The target is a Flp pilus-assembly TadG-like N-terminal domain-containing protein from Nocardiopsis. Its site spans one face of a helix and the neighboring strands and loops.

Target sequence: MVFVMVLAVVQVGLWAHAQHRAQTVASQALSAARAFDGSTFAAYERAEQAHDQLGGSVLRAMRVEADRNADQARVRVSGQAPSLLPGARVPVSSEVSGPVERLAP

The binder is a 119-residue nanobody, numbered sequentially rather than by an antibody scheme.

Starting sequence: QLQLVESGGGLVQPGGSLRLSCEASGFTYDSETDYWYRQAPGKQRELVAFITPDDERGYADSVKGRFTISRDNAKNTVYLQMNSLRPEDTAIYYCVTVVEVDGYFERYWGKGTPVTVSS

The two are predicted to dock like this:
């Protein structure tokens, strides 16, 4: 069943590309959330901009979740990879975090 | 099947107010995050406001203090109260809902409701 094996390999590739895209978008949004003057809104906004700039067909149904407190920022980007089987869902998710930037004394 | 229906748009003078509604109908889901976006002609789509499942809210700086997002879970409706409207608020406004069902996410867009602010 060579065609089935090829389709499976292609599907894994689509998954891996979407996973990497989620990580890239999350990292860019985290930079906005970590900034001294950053916010969770800035993270949501940056995630949307990055998604549009990088092409939205790789990662579908994108969801952003961002949190920021005095010390830490966290961004999770979730969505779906394109699926070769109609109706099938192929979830991806990436979460990144880092310290909130502070002005040097 | 989740359907989003926006209403409340229209023509208003500067300084006026509008309340946009986005009514959802469909199946039950574990959580939802609701967004309002807008897109003026020739410009990028921009995020205006969001509300999380935990009722956390955020606003773009350009609308903070003038716009308020809220949600009525009994009516499955999300509102955007727009006060002190300015000509630069003219755009097509879209509601977007991202739902979670059993660990999977799906994203739904409304058709958009036009808002025009002019004399």
């Amino acid at each position: 069943m060579v065609f089935v094996m090829v389709l499976a390999v292609v599907q894994v590739g689509l998954w891996a590309h979407a996973q990497h895209r989620a990580q890239t978008v999350a990292s860019q949004a985290l930079s906005a959330a970590r900034a001294f003057d950053g916010s969770t809104f800035a993270a949501y906004e940056r995630a949307e901009q990055a998604h549009d700039q990088l092409g939205g067909s790789v990662l579908r149904a994108m969801r952003v979740e961002a949190d920021r407190n005095a010390d830490q920022a966290r961004v999770r980007v979730s969505g779906q990879a394109p699926s070769l089987l109609p109706g099938a869902r192929v979830p991806v998710s990436s979460e990144v975090s880092g310290p909130v930037e502070r002005l040097a004394p | 099947q989740l359907q989003l229906v926006e209403s409340g748009g229209g023509l208003v003078q500067p300084g006026g107010s509008l309340r946009l509604s986005c009514e959802a109908s469909g199946f039950t889901y574990d959580s939802e995050t609701d967004y309002w976006y807008r897109q003026a002609p020739g410009k990028q789509r921009e995020l205006v406001a969001f509300i999380t499942p935990d009722d956390e809210r955020g606003y773009a700086d350009s609308v903070k203090g003038r716009f308020t997002i809220s949600r009525d879970n009994a009516k499955n409706t999300v509102y955007l109260q727009m006060n002190s409207l300015r000509p630069e608020d003219t755009a097509i406004y879209y509601c977007v809902t991202v739902v979670e069902v059993d660990g999977y996410f799906e994203r739904y867009w409304g058709k958009g409701t036009p808002v025009t602010v002019s004399s």

All structures and outcomes are computed, not measured by experiment. In the starting model, the binder's framework, CDR1 and CDR2 meet target helix residues F41, Y44, E48 and D52, while CDR3 mostly covers the strands and loops. Each variant is compared with the baseline, the best design up to that point, and only improvements are carried forward.

Y59M replaces a CDR2 tyrosine that only grazes target F41. The change is predicted to be neutral for binding. Methionine makes the same marginal contact, which suggests that the aromatic ring contributes little here.

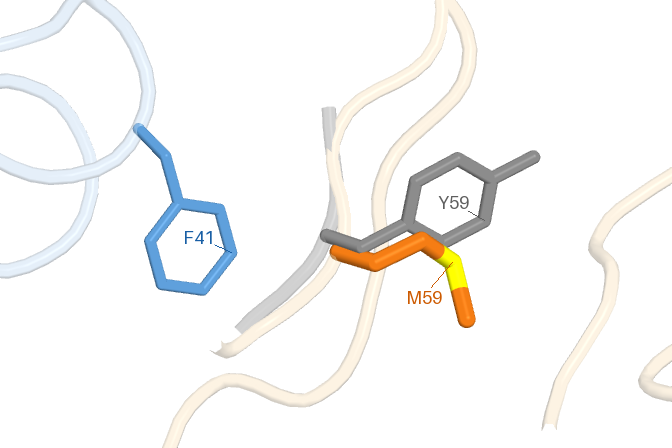
Y59M beside target F41, with the old side chain gray, the new one orange and the target blue. Each close-up shows one of several predicted models, with close polar atoms joined by dashes; a bond that most other predictions lack is treated as absent in the text.

R107W changes a CDR3 arginine that forms a salt bridge with target E48, lies against A61 and hydrogen-bonds to the M62 backbone. This variant is predicted to bind worse. It yields no reliable pose, but a rigid, uncharged indole is presumably a poor partner for E48.

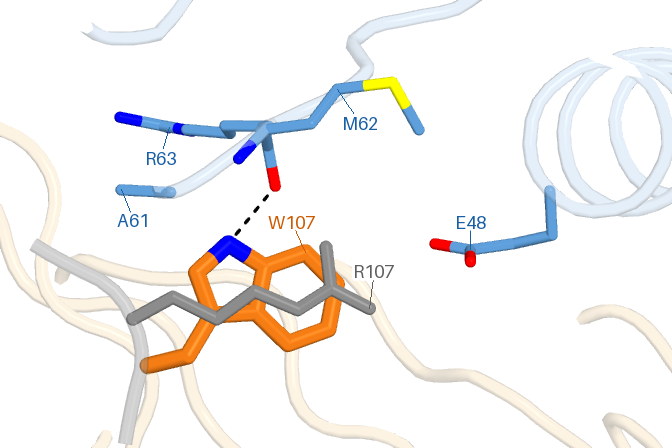
R107W with target E48, A61, M62 and R63.

Y104N puts a small amide in place of a CDR3 ring resting on target R89 and P91. In the model, this seems not to matter for binding. Asparagine only brushes target Q80 and R89, and binder E106 loses its salt bridge to R89, so both the bridge and the ring appear dispensable in this baseline.

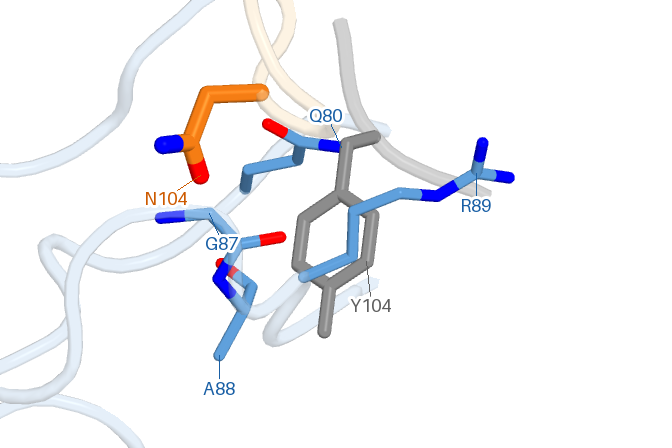
Y104N near target Q80 and R89, with the old binder overlaid on the new pose.

Y35D substitutes an acid for the CDR1 tyrosine that sits against target Y44. The change is predicted to be strongly unfavorable. The binder cannot be placed with confidence. Lost aromatic packing and the cost of burying a charge are both plausible causes.

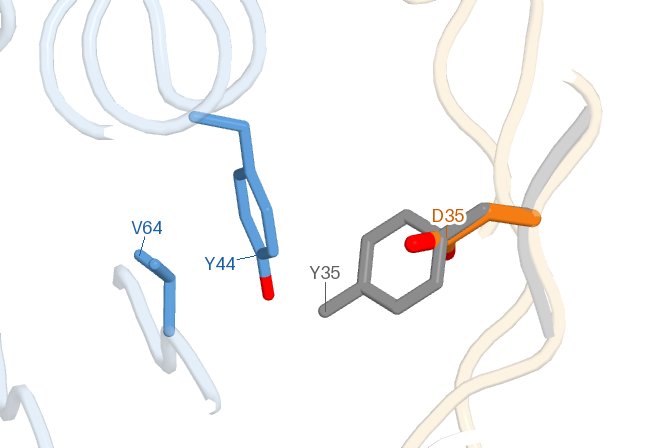
Y35D overlaid on the earlier pose, with target Y44 and V64.

E106D shortens the CDR3 glutamate that pairs with target R89. The variant is expected to bind about as well as the baseline. Aspartate gives up the salt bridge and only skims target A61, again suggesting that this pairing adds little at this stage.

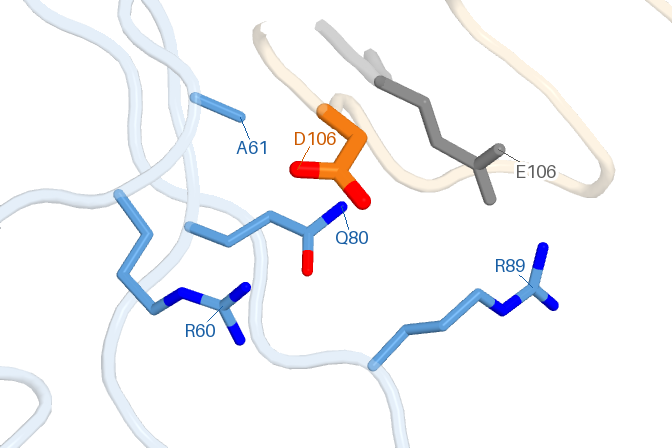
E106D with target R60, A61, Q80 and R89.

R107L places leucine where the binder's arginine engages target E48, A61 and M62. By computation, this seems to hurt binding severely. No dependable pose emerges, possibly because a hydrocarbon side chain offers neither charge nor hydrogen-bond donors.

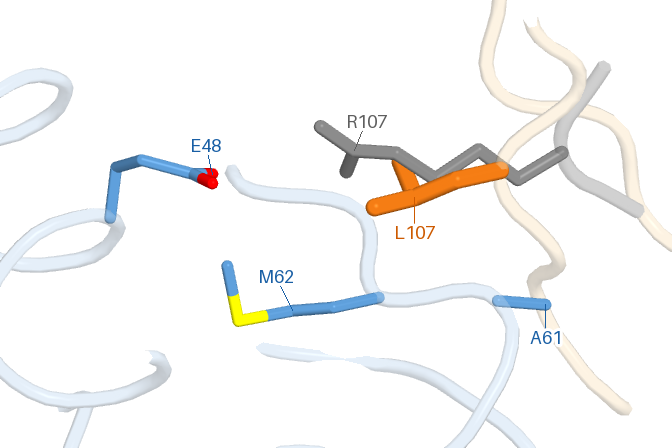
R107L overlaid on the earlier pose, with target E48, A61 and M62.

E106Y exchanges the binder's acidic partner of target R89 for an aromatic residue. The prediction is unfavorable, and the pose is uncertain. Since aspartate loses the same bridge without penalty, the likelier cause is added bulk or the removal of negative charge.

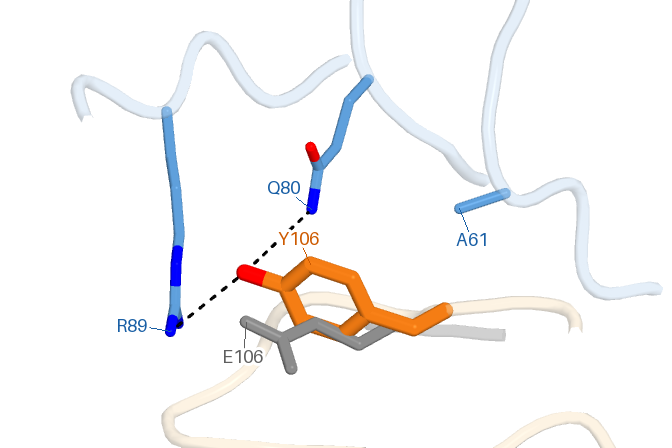
E106Y with target A61, Q80 and R89.

V98Y enlarges a CDR3 valine that lies against target R63. This variant is predicted to bind far worse. Its contacts cannot be assigned reliably, but a tyrosine ring may crowd a space that suits the compact valine.

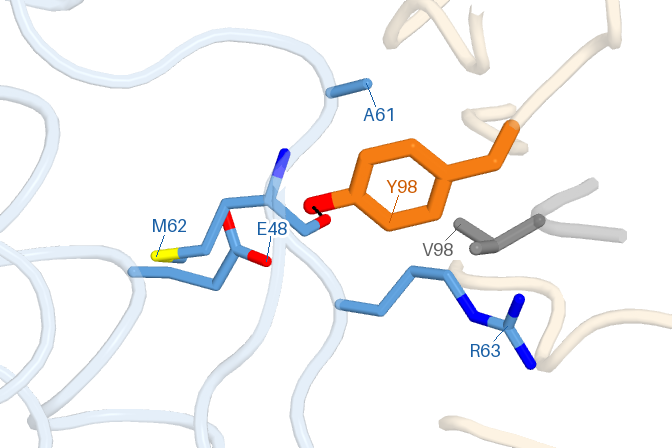
V98Y with target E48, A61, M62 and R63.

R107K keeps the positive charge at the binder position that contacts target E48, A61 and M62. In the model, it seems to hurt binding, and no trustworthy pose results. Charge alone appears insufficient, perhaps because lysine lacks the reach and planar hydrogen-bonding geometry of arginine's guanidinium group.

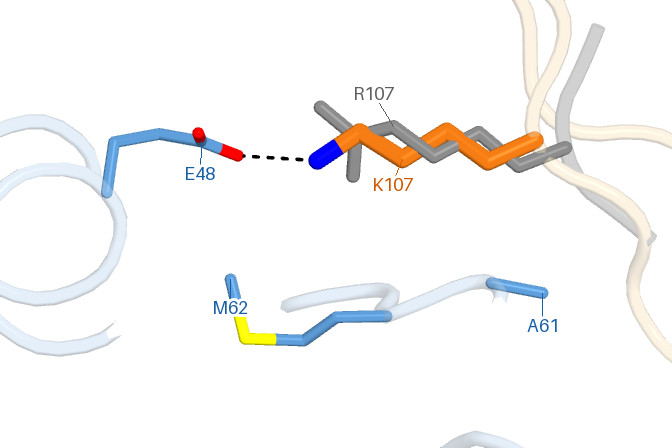
R107K with target E48, A61 and M62.

Y104L replaces the CDR3 tyrosine on target R89 and P91 with a branched aliphatic residue. The change is predicted to be favorable and enters the baseline. Leucine preserves the packing and adds a backbone hydrogen bond to R89. Binder V101 also gains a backbone hydrogen bond to R89, and binder E106 gains a salt bridge with target R60. A smaller side chain that remains hydrophobic, unlike asparagine, may let the loop settle closer.

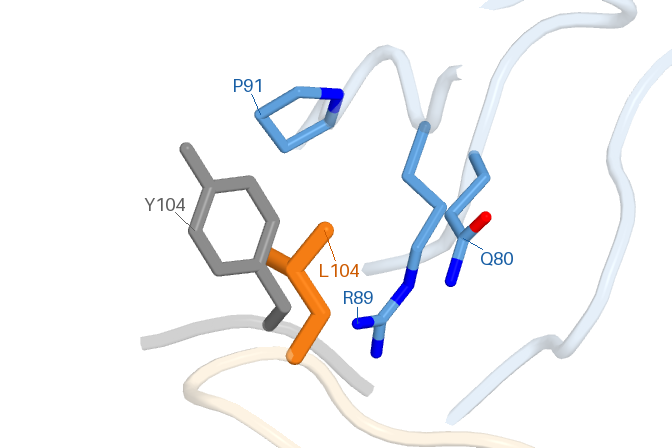
Y104L with target Q80, R89 and P91.

P53Y changes a CDR2 proline that has no persistent contact with the target. The variant is predicted to bind better and becomes the baseline, with Y104L retained. Tyrosine makes no persistent contact either, so the contacts do not explain the gain. An effect on the shape of CDR2 is possible.

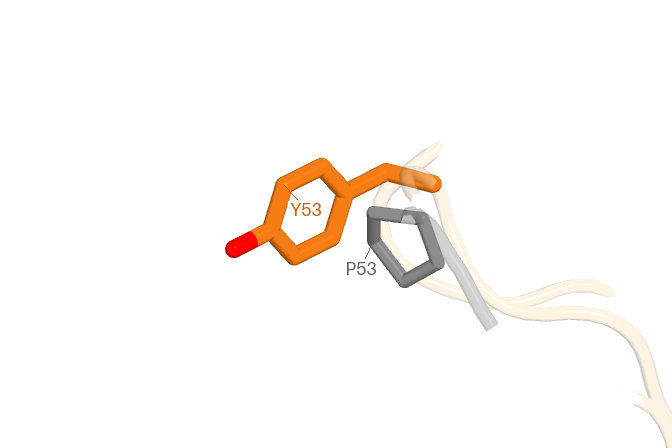
P53Y, with no target residue near enough to be drawn.

Y35F removes only the hydroxyl from the binder tyrosine that rests on target Y44. Computationally, this seems to hurt binding badly, and the complex is not modelled with confidence. A ring alone is apparently not enough, although the baseline contacts reveal no specific role for the hydroxyl.

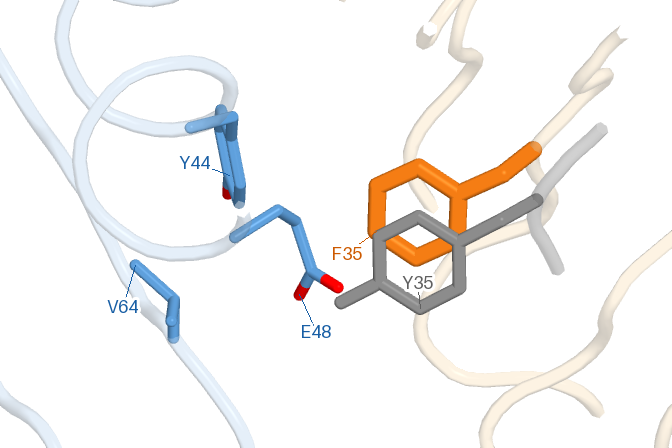
Y35F with target Y44, E48 and V64.

R107H puts an imidazole in place of the arginine that spans target E48, A61 and M62. The change is predicted to be highly unfavorable. There is no reliable pose, but histidine, being shorter and mostly neutral, probably cannot maintain the pairing with E48.

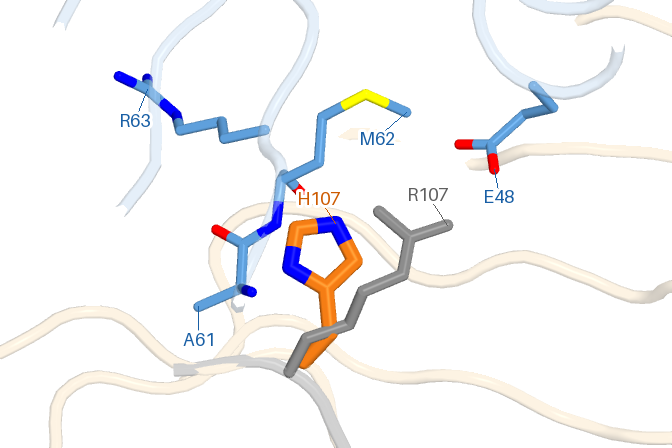
R107H overlaid on the earlier pose, with target E48, A61, M62 and R63.

E106N shortens and neutralizes the binder glutamate, which now forms salt bridges with target R60 and R89 and a hydrogen bond to Q80. The variant is expected to bind far worse. Asparagine holds no lasting target contact, consistent with this basic patch favoring an acid.

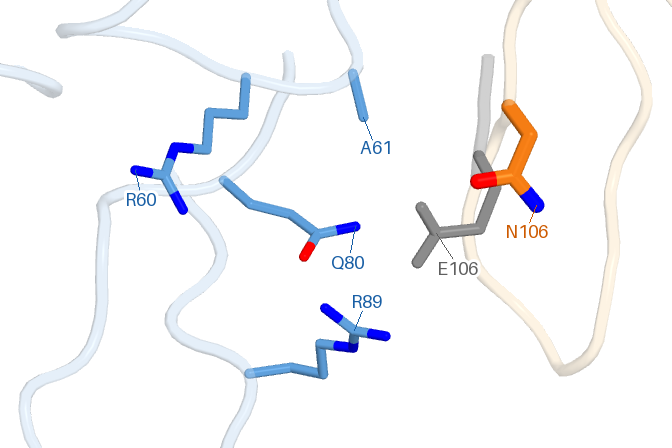
E106N with target R60, A61, Q80 and R89.

R107N substitutes a short amide for the arginine that touches target E48, A61 and M62. In the prediction, it seems to hurt binding. Asparagine keeps the A61 packing and the hydrogen bond to the M62 backbone but loses the salt bridge. Binder R45 now pairs with target E48, which may compensate in part.

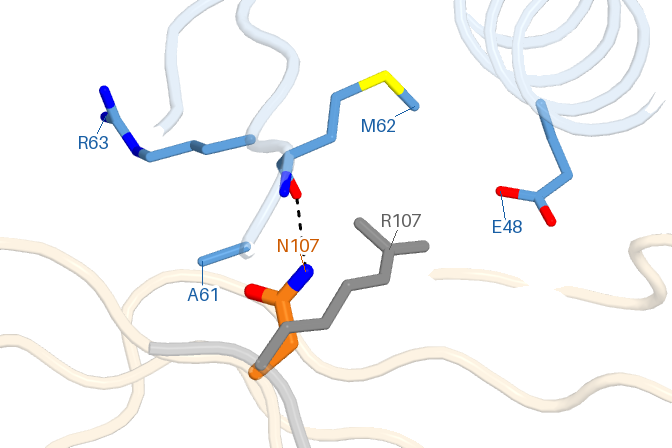
R107N with target E48, A61, M62 and R63.

Y35S retains a hydroxyl but removes the CDR1 ring that meets target Y44. The computed effect is strongly unfavorable, and the binder's placement is uncertain. Together with aspartate and phenylalanine, serine suggests that this position needs the whole tyrosine side chain.

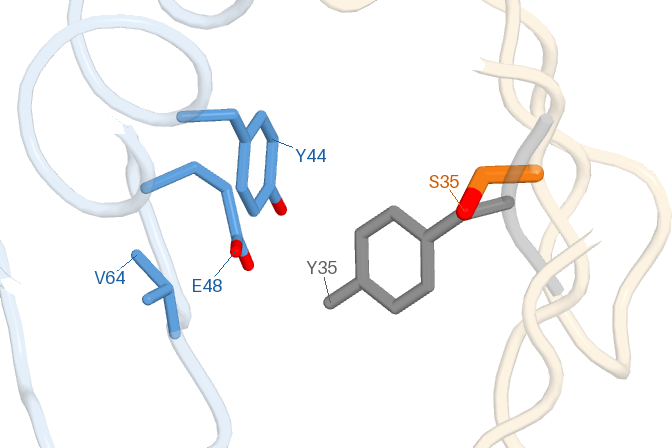
Y35S with target Y44, E48 and V64.

E106D is tested again, now in a baseline whose glutamate engages target R60, Q80 and R89. Here the variant is predicted to bind worse. Aspartate keeps the Q80 hydrogen bond and the R89 salt bridge but not the bridge to R60. Length appears to matter once R60 is within glutamate's reach, which would explain why the same change is neutral in the starting design.

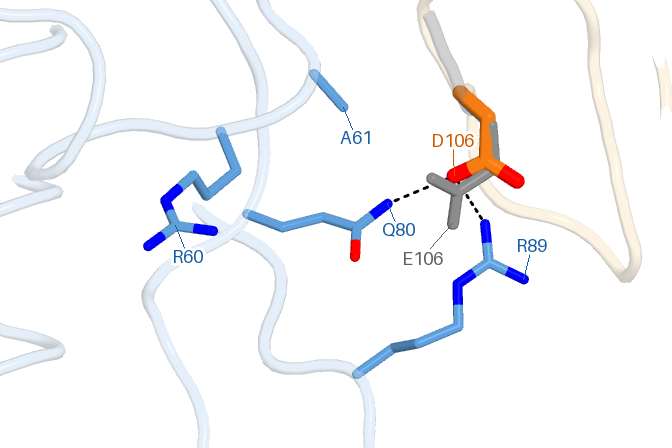
E106D among target R60, A61, Q80 and R89.

E32D shortens a CDR1 glutamate that lies against target R63 and forms a salt bridge with it. In the model, this seems to help binding, and the change joins the baseline. Aspartate makes the same contacts, so they do not account for the gain. A shorter side chain may lose less conformational freedom on pairing.

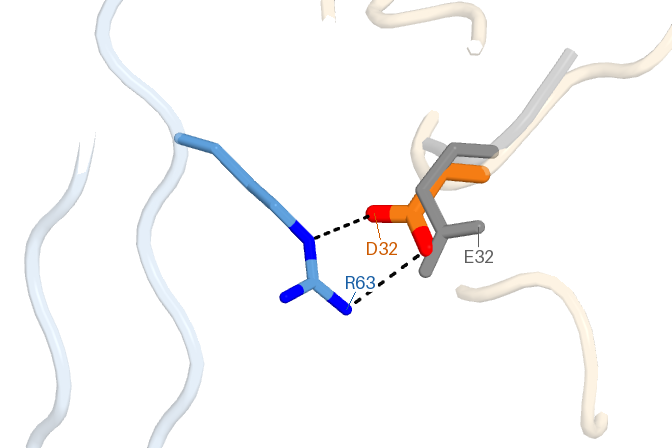
E32D with target R63.

R107T introduces a small, branched polar residue where arginine meets target E48, A61 and M62. The change is predicted to be very unfavorable. Threonine retains only the hydrogen bond to the M62 backbone, and binder E106 loses its salt bridge with target R60, suggesting that the disturbance spreads along CDR3.

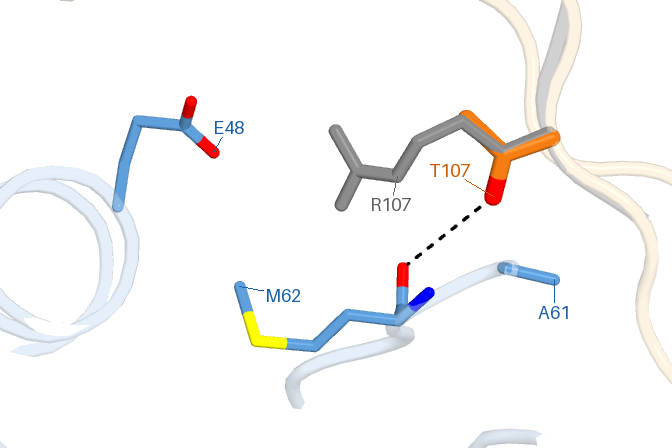
R107T with target E48, A61 and M62.

The best design combines E32D, P53Y and Y104L. It is predicted to bind far better than the starting design, and its interface is modelled with confidence.

Final sequence: QLQLVESGGGLVQPGGSLRLSCEASGFTYDSDTDYWYRQAPGKQRELVAFITYDDERGYADSVKGRFTISRDNAKNTVYLQMNSLRPEDTAIYYCVTVVEVDGLFERYWGKGTPVTVSS

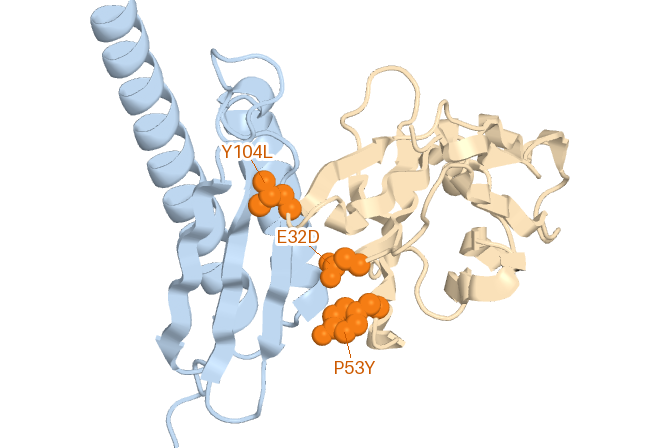
The final complex, with the target pale blue, the binder pale orange and the side chains that differ from the start as orange spheres.

Along the target helix, the predictions favor tyrosine at binder position 35 against target Y44, where even phenylalanine is a poor substitute. Binder L47, F50 and A60 provide hydrophobic cover for target F41, while binder Y37, R45 and E56 make polar contacts with target E48, D52 and T40, respectively. These supporting positions are not varied, so their preferences remain untested.

Among the charged positions, the predictions favor arginine at binder 107 to link target E48 with the M62 backbone, and glutamate at 106 to reach target R60, Q80 and R89. Target R63 is better served by aspartate than glutamate at binder 32, with binder V98 and F105 alongside. Leucine at 104 suits target R89 and P91, and tyrosine is preferred to proline at 53 for reasons the contacts leave open. The predictions argue against replacing binder Y35 or R107, placing a bulky ring at 98, and neutralizing E106 or shortening it once it reaches target R60.